The starting design is a 121-residue nanobody that sits against a largely helical face of the FAD assembly factor SdhE from Pseudomonadota, using all three of its CDR loops and part of its framework.

Target sequence: MSASTRSSHGLDDRRKRLLFRCWHRGTKEMDFILGRFADAHIADLSEDEVVDLERLIELADPDLYNAFNDKIVLDPVYADGIFRRIKAFTGSGTPA

Starting design: EVQLVESGGGLVQPGRSLTLSCAASGFPVSENFMTWYRQAPGKQRELVAFIFNQDTFYADSVKGRFTISRDNAKNSIYLQMNSLRPEDTALYYCAAKLLSGHSDHRNNEYWGQGTQVTVSS

In silico complex, binder last:
């Protein structure tokens, strides 16, 4: 059962790669911000949200971390939709 | 203490099969991100496969030939490698990314020592 792809309904390889990238940022803090969100929501993101998340995670970890902690303001192209959704998710289960 | 111990490597002829094992201690494999990597001499380490929750993923070079699996009772993951090729020759590593990661450790990523697979006639 655990080795079967049968129960992975709804996750294509794109979403699986995205899930991996979210958990393997290289800093503990960003792994948890992005990885925990992806674990909870990767299956229910719209196709547009997947594209937006792929774009967002191209930003460097210091910039993302400071944006999530309100130290900087991201360019609006990154600050819409998915960013706010992740920020709201993080607020409900915040790591320090 | 977190440990990962790989086993099952060896010398095999092309076209044969091997099963690698990774026994984990200090954390449950069922709740964490578990990955097989490999590194051939002089090459970059590459992702081979991962298992997380109900999801498995395979690099294109091994898809259809390799299968990752998990046995929660033995707290282990496996890599079944079929139709082995000389290009699969590498040191194979088991790795974990621990989701509960605010333990006293700064790193949430752990690695085994690796097990050598050599495919040669």
């Amino acid at each position: 059962m655990s080795a079967s792809t049968r129960s992975s309904h709804g996750l294509d390889d794109r979403r699986k790669r995205l899930l991996f990238r979210c958990w393997h940022r290289g800093t503990k803090e960003m792994d948890f911000i992005l990885g925990r969100f992806a674990d909870a929501h990767i299956a229910d993101l719209s196709e547009d949200e997947v594209v937006d998340l792929e774009r967002l995670i191209e930003l460097a970890d210091p910039d993302l971390y400071n944006a999530f902690n309100d130290k900087i303001v991201l360019d609006p192209v990154y600050a819409d939709g998915i960013f706010r959704r992740i920020k709201a998710f993080t607020g409900s289960g915040t790591p320090a | 203490e977190v440990q990962l111990v790989e086993s099952g490597g060896g010398l095999v002829q092309p076209g044969r099969s091997l099963t690698l094992s990774c026994a984990a201690s200090g954390f449950p494999v069922s709740e964490n991100f578990m990955t097989w990597y490999r590194q051939a001499p002089g090459k970059q380490r590459e992702l081979v496969a991962f298992i997380f929750n109900q999801d498995t993923f395979y690099a294109d070079s091994v898809k259809g030939r390799f299968t990752i699996s998990r046995d929660n009772a033995k707290n282990s993951i496996y890599l079944q490698m079929n139709s082995l090729r000389p290009e699969d020759t590498a040191l194979y590593y088991c790795a974990a990314k621990l989701l509960s990661g605010h333990s006293d450790h700064r790193n949430n990523e752990y690695w085994g020592q690796g097990t050598q697979v050599t495919v040669s006639s």

Residues are numbered sequentially along each chain, without an antibody scheme. The binder's F33, T35, L47 and F50 gather around target F20, while its F33, K97 and L99 cover target W23 and H24. CDR2 lies across target L11, K16, L19 and their neighbours, and CDR3 reaches target K28. Salt bridges join binder K63 to target D13 and binder K97 to target D31.

Every structure and binding effect here is computed, not measured. Each round makes one or two swaps in the running best, which is initially the starting design.

## Round 1: R106S and E109D

The R106S/E109D variant, modelled in complex with the target, is seemingly a much weaker binder. In CDR3, R106 only grazes target K28, and E109 only grazes target H24. With both shortened and a positive charge gone, the binder cannot be placed reliably. Such slight contacts do not explain so large a loss, and the pair is dropped.

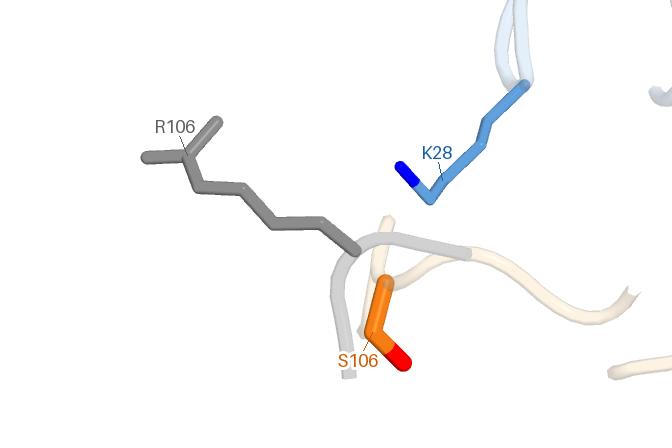
R106S beside target K28, with the old side chain gray, the new one orange and target residues blue. Here and below, any dashes link polar atoms that lie close in one sampled model; only those that persist from model to model count as bonds in the text.

## Round 2: H102I

Given H102I, the model would expect greatly diminished binding. This CDR3 histidine merely brushes target K28, yet a branched, nonpolar isoleucine leaves the complex without a dependable arrangement. The histidine may help shape the loop, though its contacts cannot show this. The starting design stays.

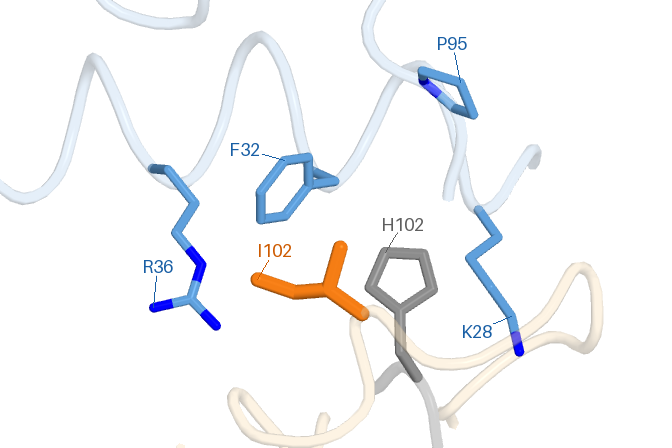
H102I with target K28, F32, R36 and P95.

## Round 3: N108E

The N108E variant is predicted to lose affinity. N108 in CDR3 rests against target K28, so a glutamate might seem to offer a salt bridge, but no trustworthy binding mode emerges. Its extra length or its charge may fit poorly, since target D31 is also nearby. Asparagine is retained.

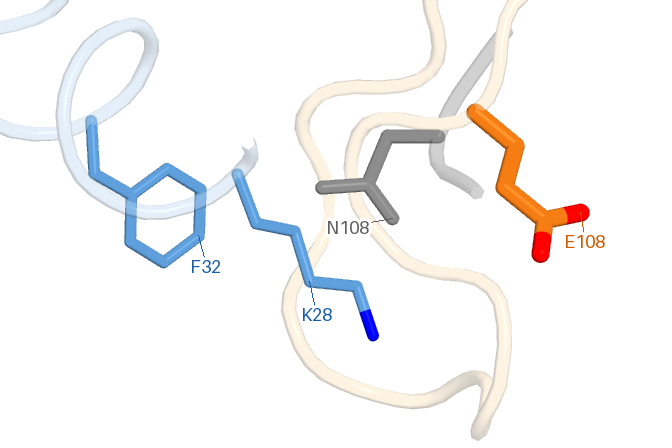
N108E with target K28 and F32.

## Round 4: D55Y

Modelled with the target, the D55Y variant appears to be a stronger binder. The CDR2 aspartate lies against target L11, whereas tyrosine reaches both L11 and L19. An aromatic ring plausibly suits these leucines better than a carboxylate, which is costly to shield from water. Elsewhere, binder N108 gains a hydrogen bond to target D31. This variant becomes the running best.

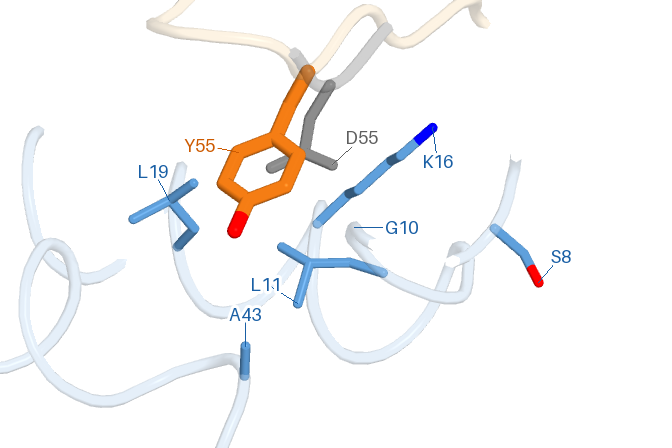
D55Y among target S8, G10, L11, K16, L19 and A43.

## Round 5: T56Q and N108Q

With T56Q and N108Q, binding is expected to fall sharply. Binder position 56 keeps its backbone hydrogen bond to target K16. Q108, however, loses the bond to target D31 and scarcely meets target K28. That lysine now engages binder N107 and gives up a backbone hydrogen bond with binder H105. The visible disturbance is in CDR3, but neither swap can be blamed alone, and both are discarded.

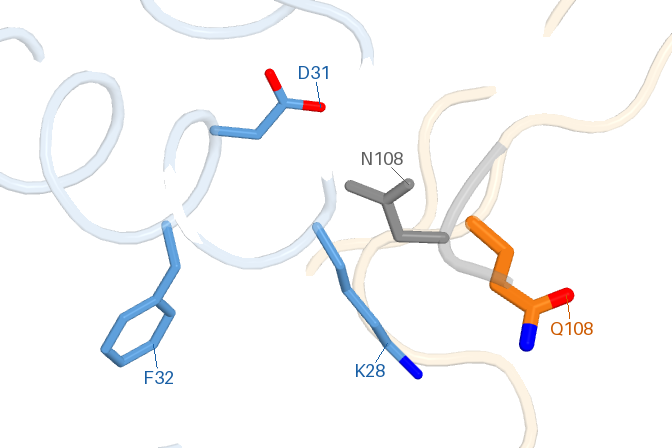
N108Q with target K28, D31 and F32.

## Round 6: F57Y

The F57Y variant loses affinity in the prediction. Either ring at this CDR2 position lies against target D13, K16 and R17. The differences appear elsewhere: binder D60 loses its salt bridge to target R17, and binder N108 its hydrogen bond to target D31. The added hydroxyl may nudge the binder enough to strain these pairings. Phenylalanine stays.

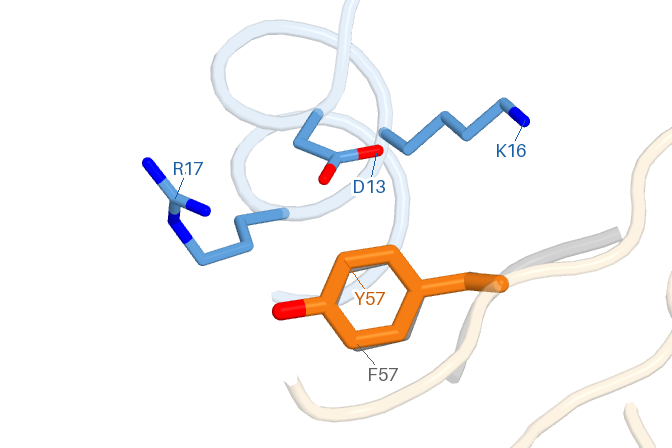
F57Y with target D13, K16 and R17.

## Round 7: Y55F and D104E

In the modelled complex, the Y55F/D104E variant is seemingly a weaker binder. F55 still covers target L11 and L19, while E104 in CDR3 gives up the aspartate's faint contact with target K28. The salt bridge from binder D60 to target R17 disappears, as does the backbone hydrogen bond between binder H105 and target K28. Either swap could be responsible, and neither is kept.

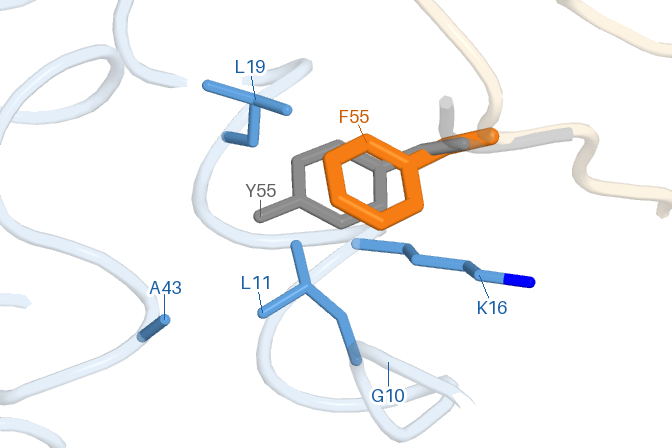
Y55F among target G10, L11, K16, L19 and A43.

## Round 8: K97D and G101L

Given K97D and G101L, the model would expect far poorer binding. K97, at the base of CDR3, lies against target W23 and H24 and pairs with target D31, while binder G101 has no stable partner. The variant finds no convincing placement. Setting an acid opposite D31 is a likely cause, although this round cannot separate it from the leucine. The running best stands.

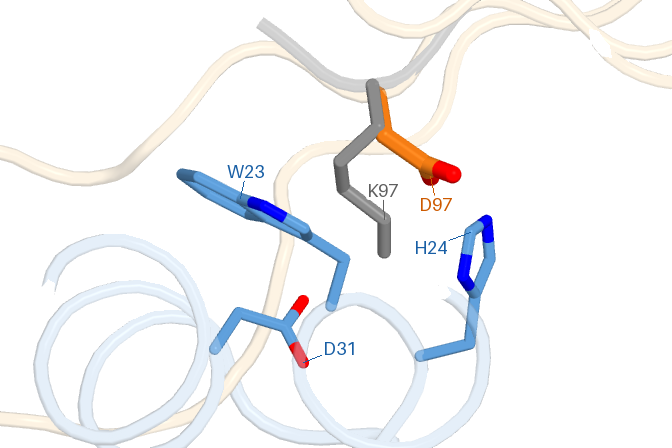
K97D with target W23, H24 and D31, the variant laid onto the earlier design's pose.

## Round 9: G101I

The G101I variant is predicted to keep about the same affinity. Neither glycine nor isoleucine holds a lasting contact with the target here, which suggests that CDR3 has room for a bulky side chain but draws little from it. The swap is not carried forward from this round.

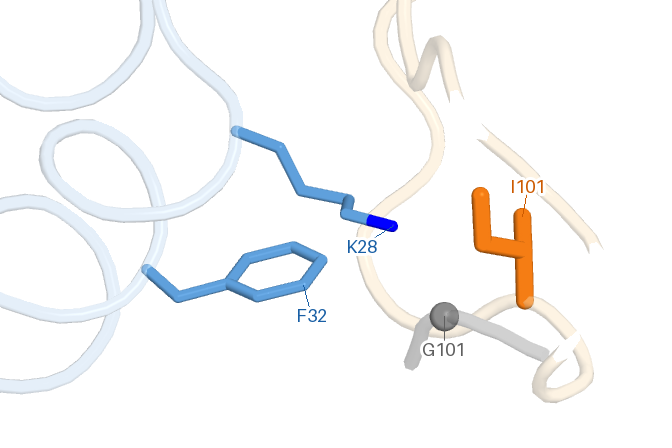
G101I with target K28 and F32.

## Round 10: Y55S and F57M

The Y55S/F57M variant, as modelled, looks a much weaker binder. Two CDR2 rings go at once, one from target L11 and L19 and the other from target D13, K16 and R17, and the binder's position becomes uncertain. Serine is probably too small to span the leucines, and flexible methionine lacks a flat face, but their shares of the loss are unknown. Both rings stay.

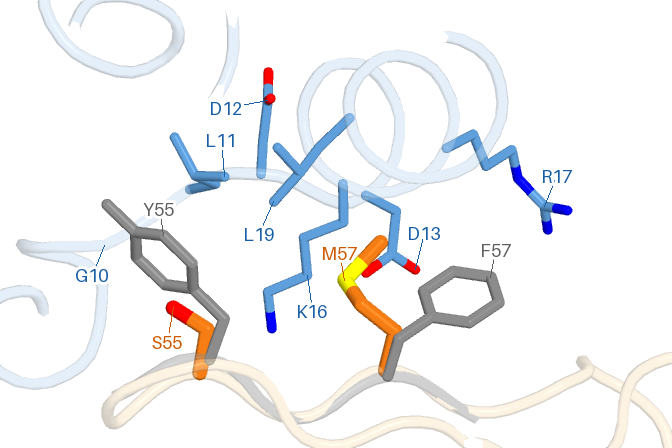
Y55S and F57M with target L11, D13, K16, R17, L19 and neighbours, the variant laid onto the earlier design's pose.

## Round 11: G101R and H105N

With G101R and H105N, expected binding is essentially unaltered. R101 finds no regular partner on the target, and N105 preserves the backbone hydrogen bond that histidine makes with target K28. A bond through the main chain can survive a change of side chain, which may explain the tolerance. Neither swap is adopted.

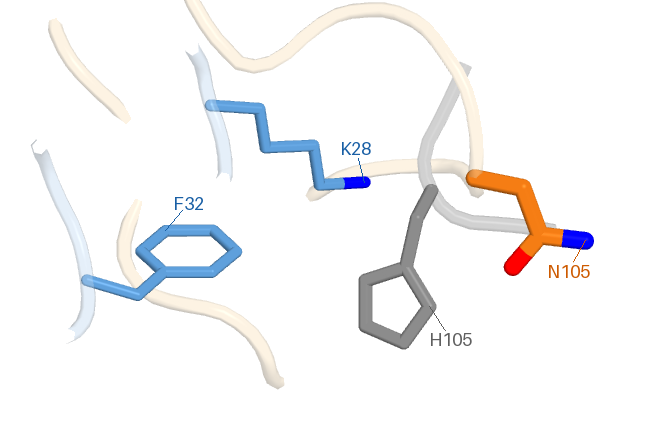
H105N with target K28 and F32.

## Round 12: G101P

The G101P variant roughly keeps its computed affinity. Proline adds a contact that glycine lacks, with A96, the target's last residue. Chain ends are often mobile, so touching one may be worth little. The running best is unchanged.

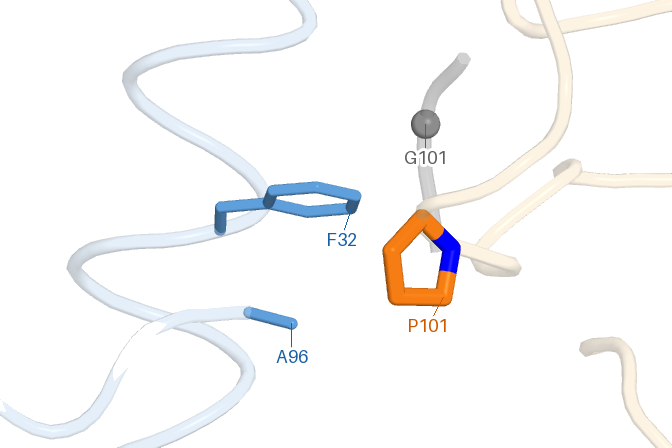
G101P with target F32 and A96.

## Round 13: F52H and G101I

The F52H/G101I variant, modelled on the target, is seemingly a stronger binder. In CDR2, histidine keeps phenylalanine's packing against target L19 and D39 and adds a hydrogen bond to D39, while binder N53 loses its own bond to that aspartate. I101 again has no persistent contact.

Because G101I alone makes little difference in round 9, the gain probably comes from H52. A polar ring seems well matched to a spot where a leucine adjoins a carboxylate. Both swaps enter the running best.

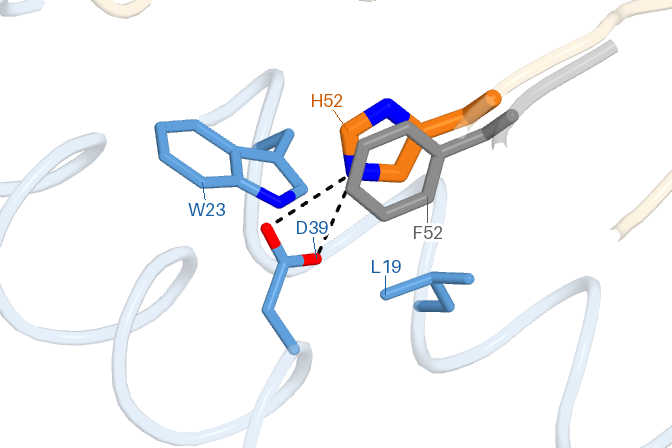
F52H with target L19, W23 and D39.

## Round 14: F50Q and T56E

Given F50Q and T56E, the model would expect severely diminished binding. F50 presses on target K16 and F20, whereas Q50 hardly reaches K16. E56 loses the backbone hydrogen bond to K16 and skims target S7, H9, G10 and L11.

The whole binder shifts: its Y37 and L47 leave target F20, and its F57 leaves target R17. New hydrogen bonds from binder H52 to target W23 and binder N53 to target D39 apparently cannot make up for the broken hydrophobic cluster. The two swaps are dropped, their separate effects unresolved.

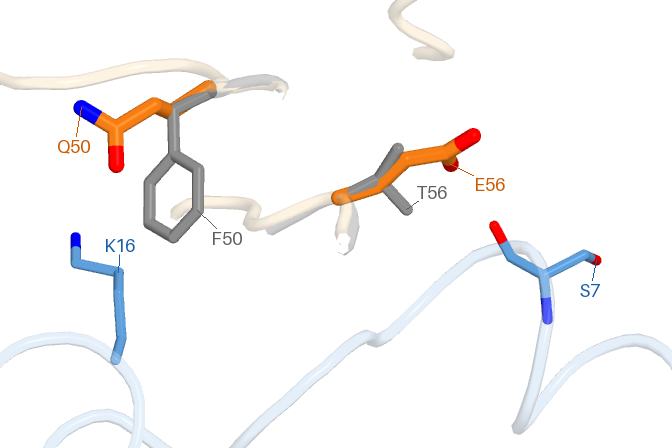
T56E and F50Q with target S7 and K16, the old binder laid onto the new pose.

## Round 15: K97E

The K97E variant is predicted to lose much of its affinity. Lysine lays its hydrocarbon stem along target W23 and H24 and offers a positive tip to target D31. With glutamate, no reliable complex emerges. This swap stands alone, so it supports the inference from round 8 that D31 repels an acid here. Lysine stays.

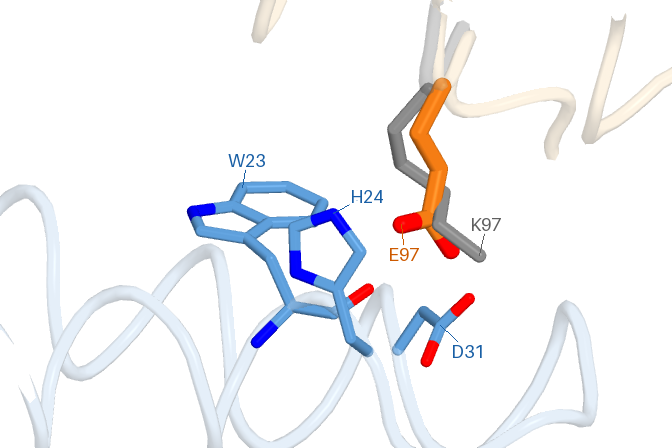
K97E with target W23, H24 and D31, the variant laid onto the earlier design's pose.

## Round 16: F57I and S103F

When modelled, the F57I/S103F variant seems a far weaker binder. It removes the ring lying on target D13, K16 and R17 and adds one in CDR3, where serine just brushes target K28. The binder no longer has a well-defined seat. The result fits a preference for phenylalanine at position 57, though crowding by F103 could also contribute. Both swaps are set aside.

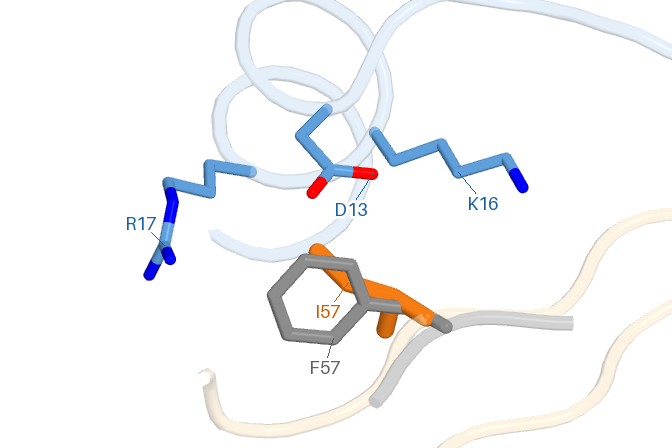
F57I with target D13, K16 and R17, the variant laid onto the earlier design's pose.

## Round 17: Q54I and Y58E

With Q54I and Y58E, the model would expect improved binding. Q54, hydrogen-bonded to target S7 at the start, has no consistent contact by now, and I54 only lightly meets target S7 and H9. Neither tyrosine nor glutamate at binder position 58 holds a target contact, and binder H105 loses its backbone bond to target K28. The contacts do not explain the gain, but both CDR2 swaps join the running best.

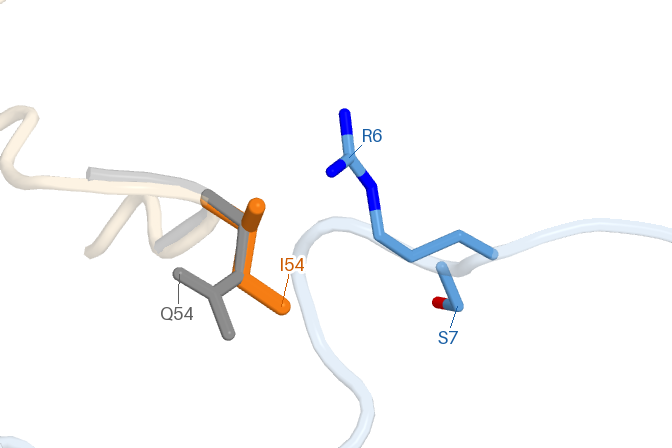
Q54I with target R6 and S7.

## Round 18: K97Q

The K97Q variant loses predicted affinity. Glutamine hydrogen-bonds to target D31 and to the backbone of target W23, and binder H105 regains its bond to target K28. Lysine's salt bridge and packing are gone, however. A neutral donor appears to be a partial substitute, less damaging than an acid but inferior to lysine, which is retained.

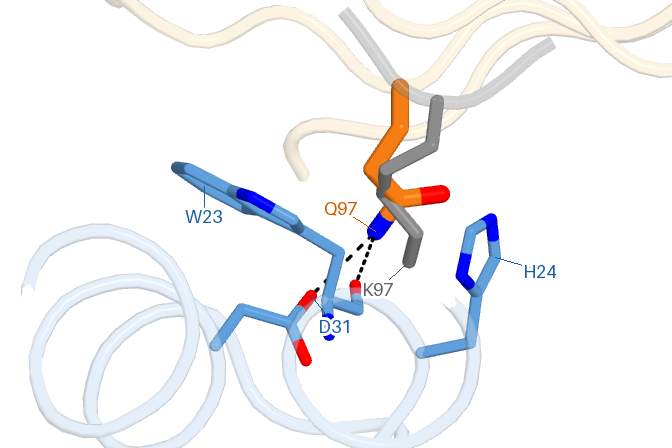
K97Q with target W23, H24 and D31.

## Round 19: T35Q

The T35Q variant, modelled in complex, is seemingly a weaker binder. In the running best, this CDR1 threonine makes only glancing contact with target F20 and H24. Glutamine packs against both and hydrogen-bonds to H24, while binder N108 gains contact with target F32. These additions do not account for the loss; burying a longer polar side chain may cost more than it returns. Threonine stays.

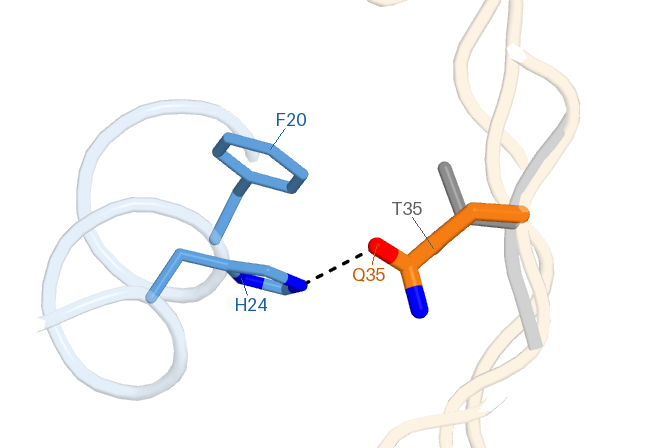
T35Q with target F20 and H24.

## The final design and what the target favors

The best design overall is that of round 17. It carries F52H, Q54I, D55Y, Y58E and G101I, has a confidently modelled interface, and is predicted to bind far better than the start.

Final design: EVQLVESGGGLVQPGRSLTLSCAASGFPVSENFMTWYRQAPGKQRELVAFIHNIYTFEADSVKGRFTISRDNAKNSIYLQMNSLRPEDTALYYCAAKLLSIHSDHRNNEYWGQGTQVTVSS

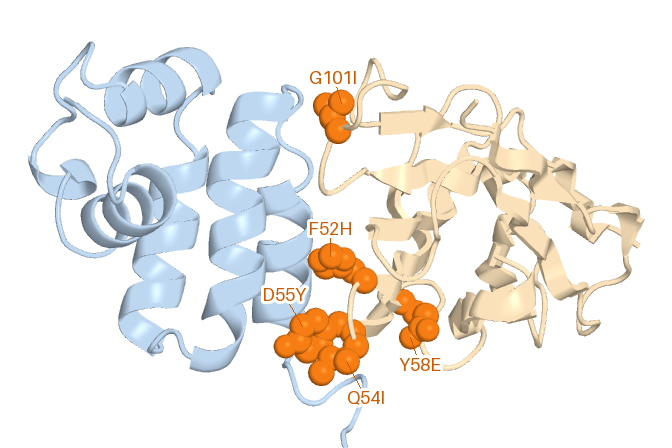
The whole final complex, with the target pale blue, the binder pale orange and the side chains that differ from the start as orange spheres.

The predictions favor a hydrophobic centre, with binder F33, Y37, L47 and F50 around target F20, and binder F33 and L99 on target W23, although most of these positions are never varied. Beside it they favor lysine at binder position 97, supplying both packing and a charge for target D31. The compact N108 complements it, bonding to the same aspartate and resting on target K28.

Along CDR2, they favor rings matched to their surroundings: histidine at 52 for target L19 and D39, tyrosine at 55 for target L11 and L19, and phenylalanine at 57 across target D13, K16 and R17. Binder T56, D60 and K63 add polar links to target K16, R17 and D13 respectively. Binder position 101 accepts varied side chains, even though its isoleucine finally settles against target K28 and F32.

The predictions argue against an acid or glutamine at binder position 97, longer polar side chains at 35 or 108, isoleucine at 102, a hydroxyl on the ring at 57, and combinations that strip rings from CDR2. They also counsel care in CDR3, where swapping residues that scarcely reach the target can still be costly.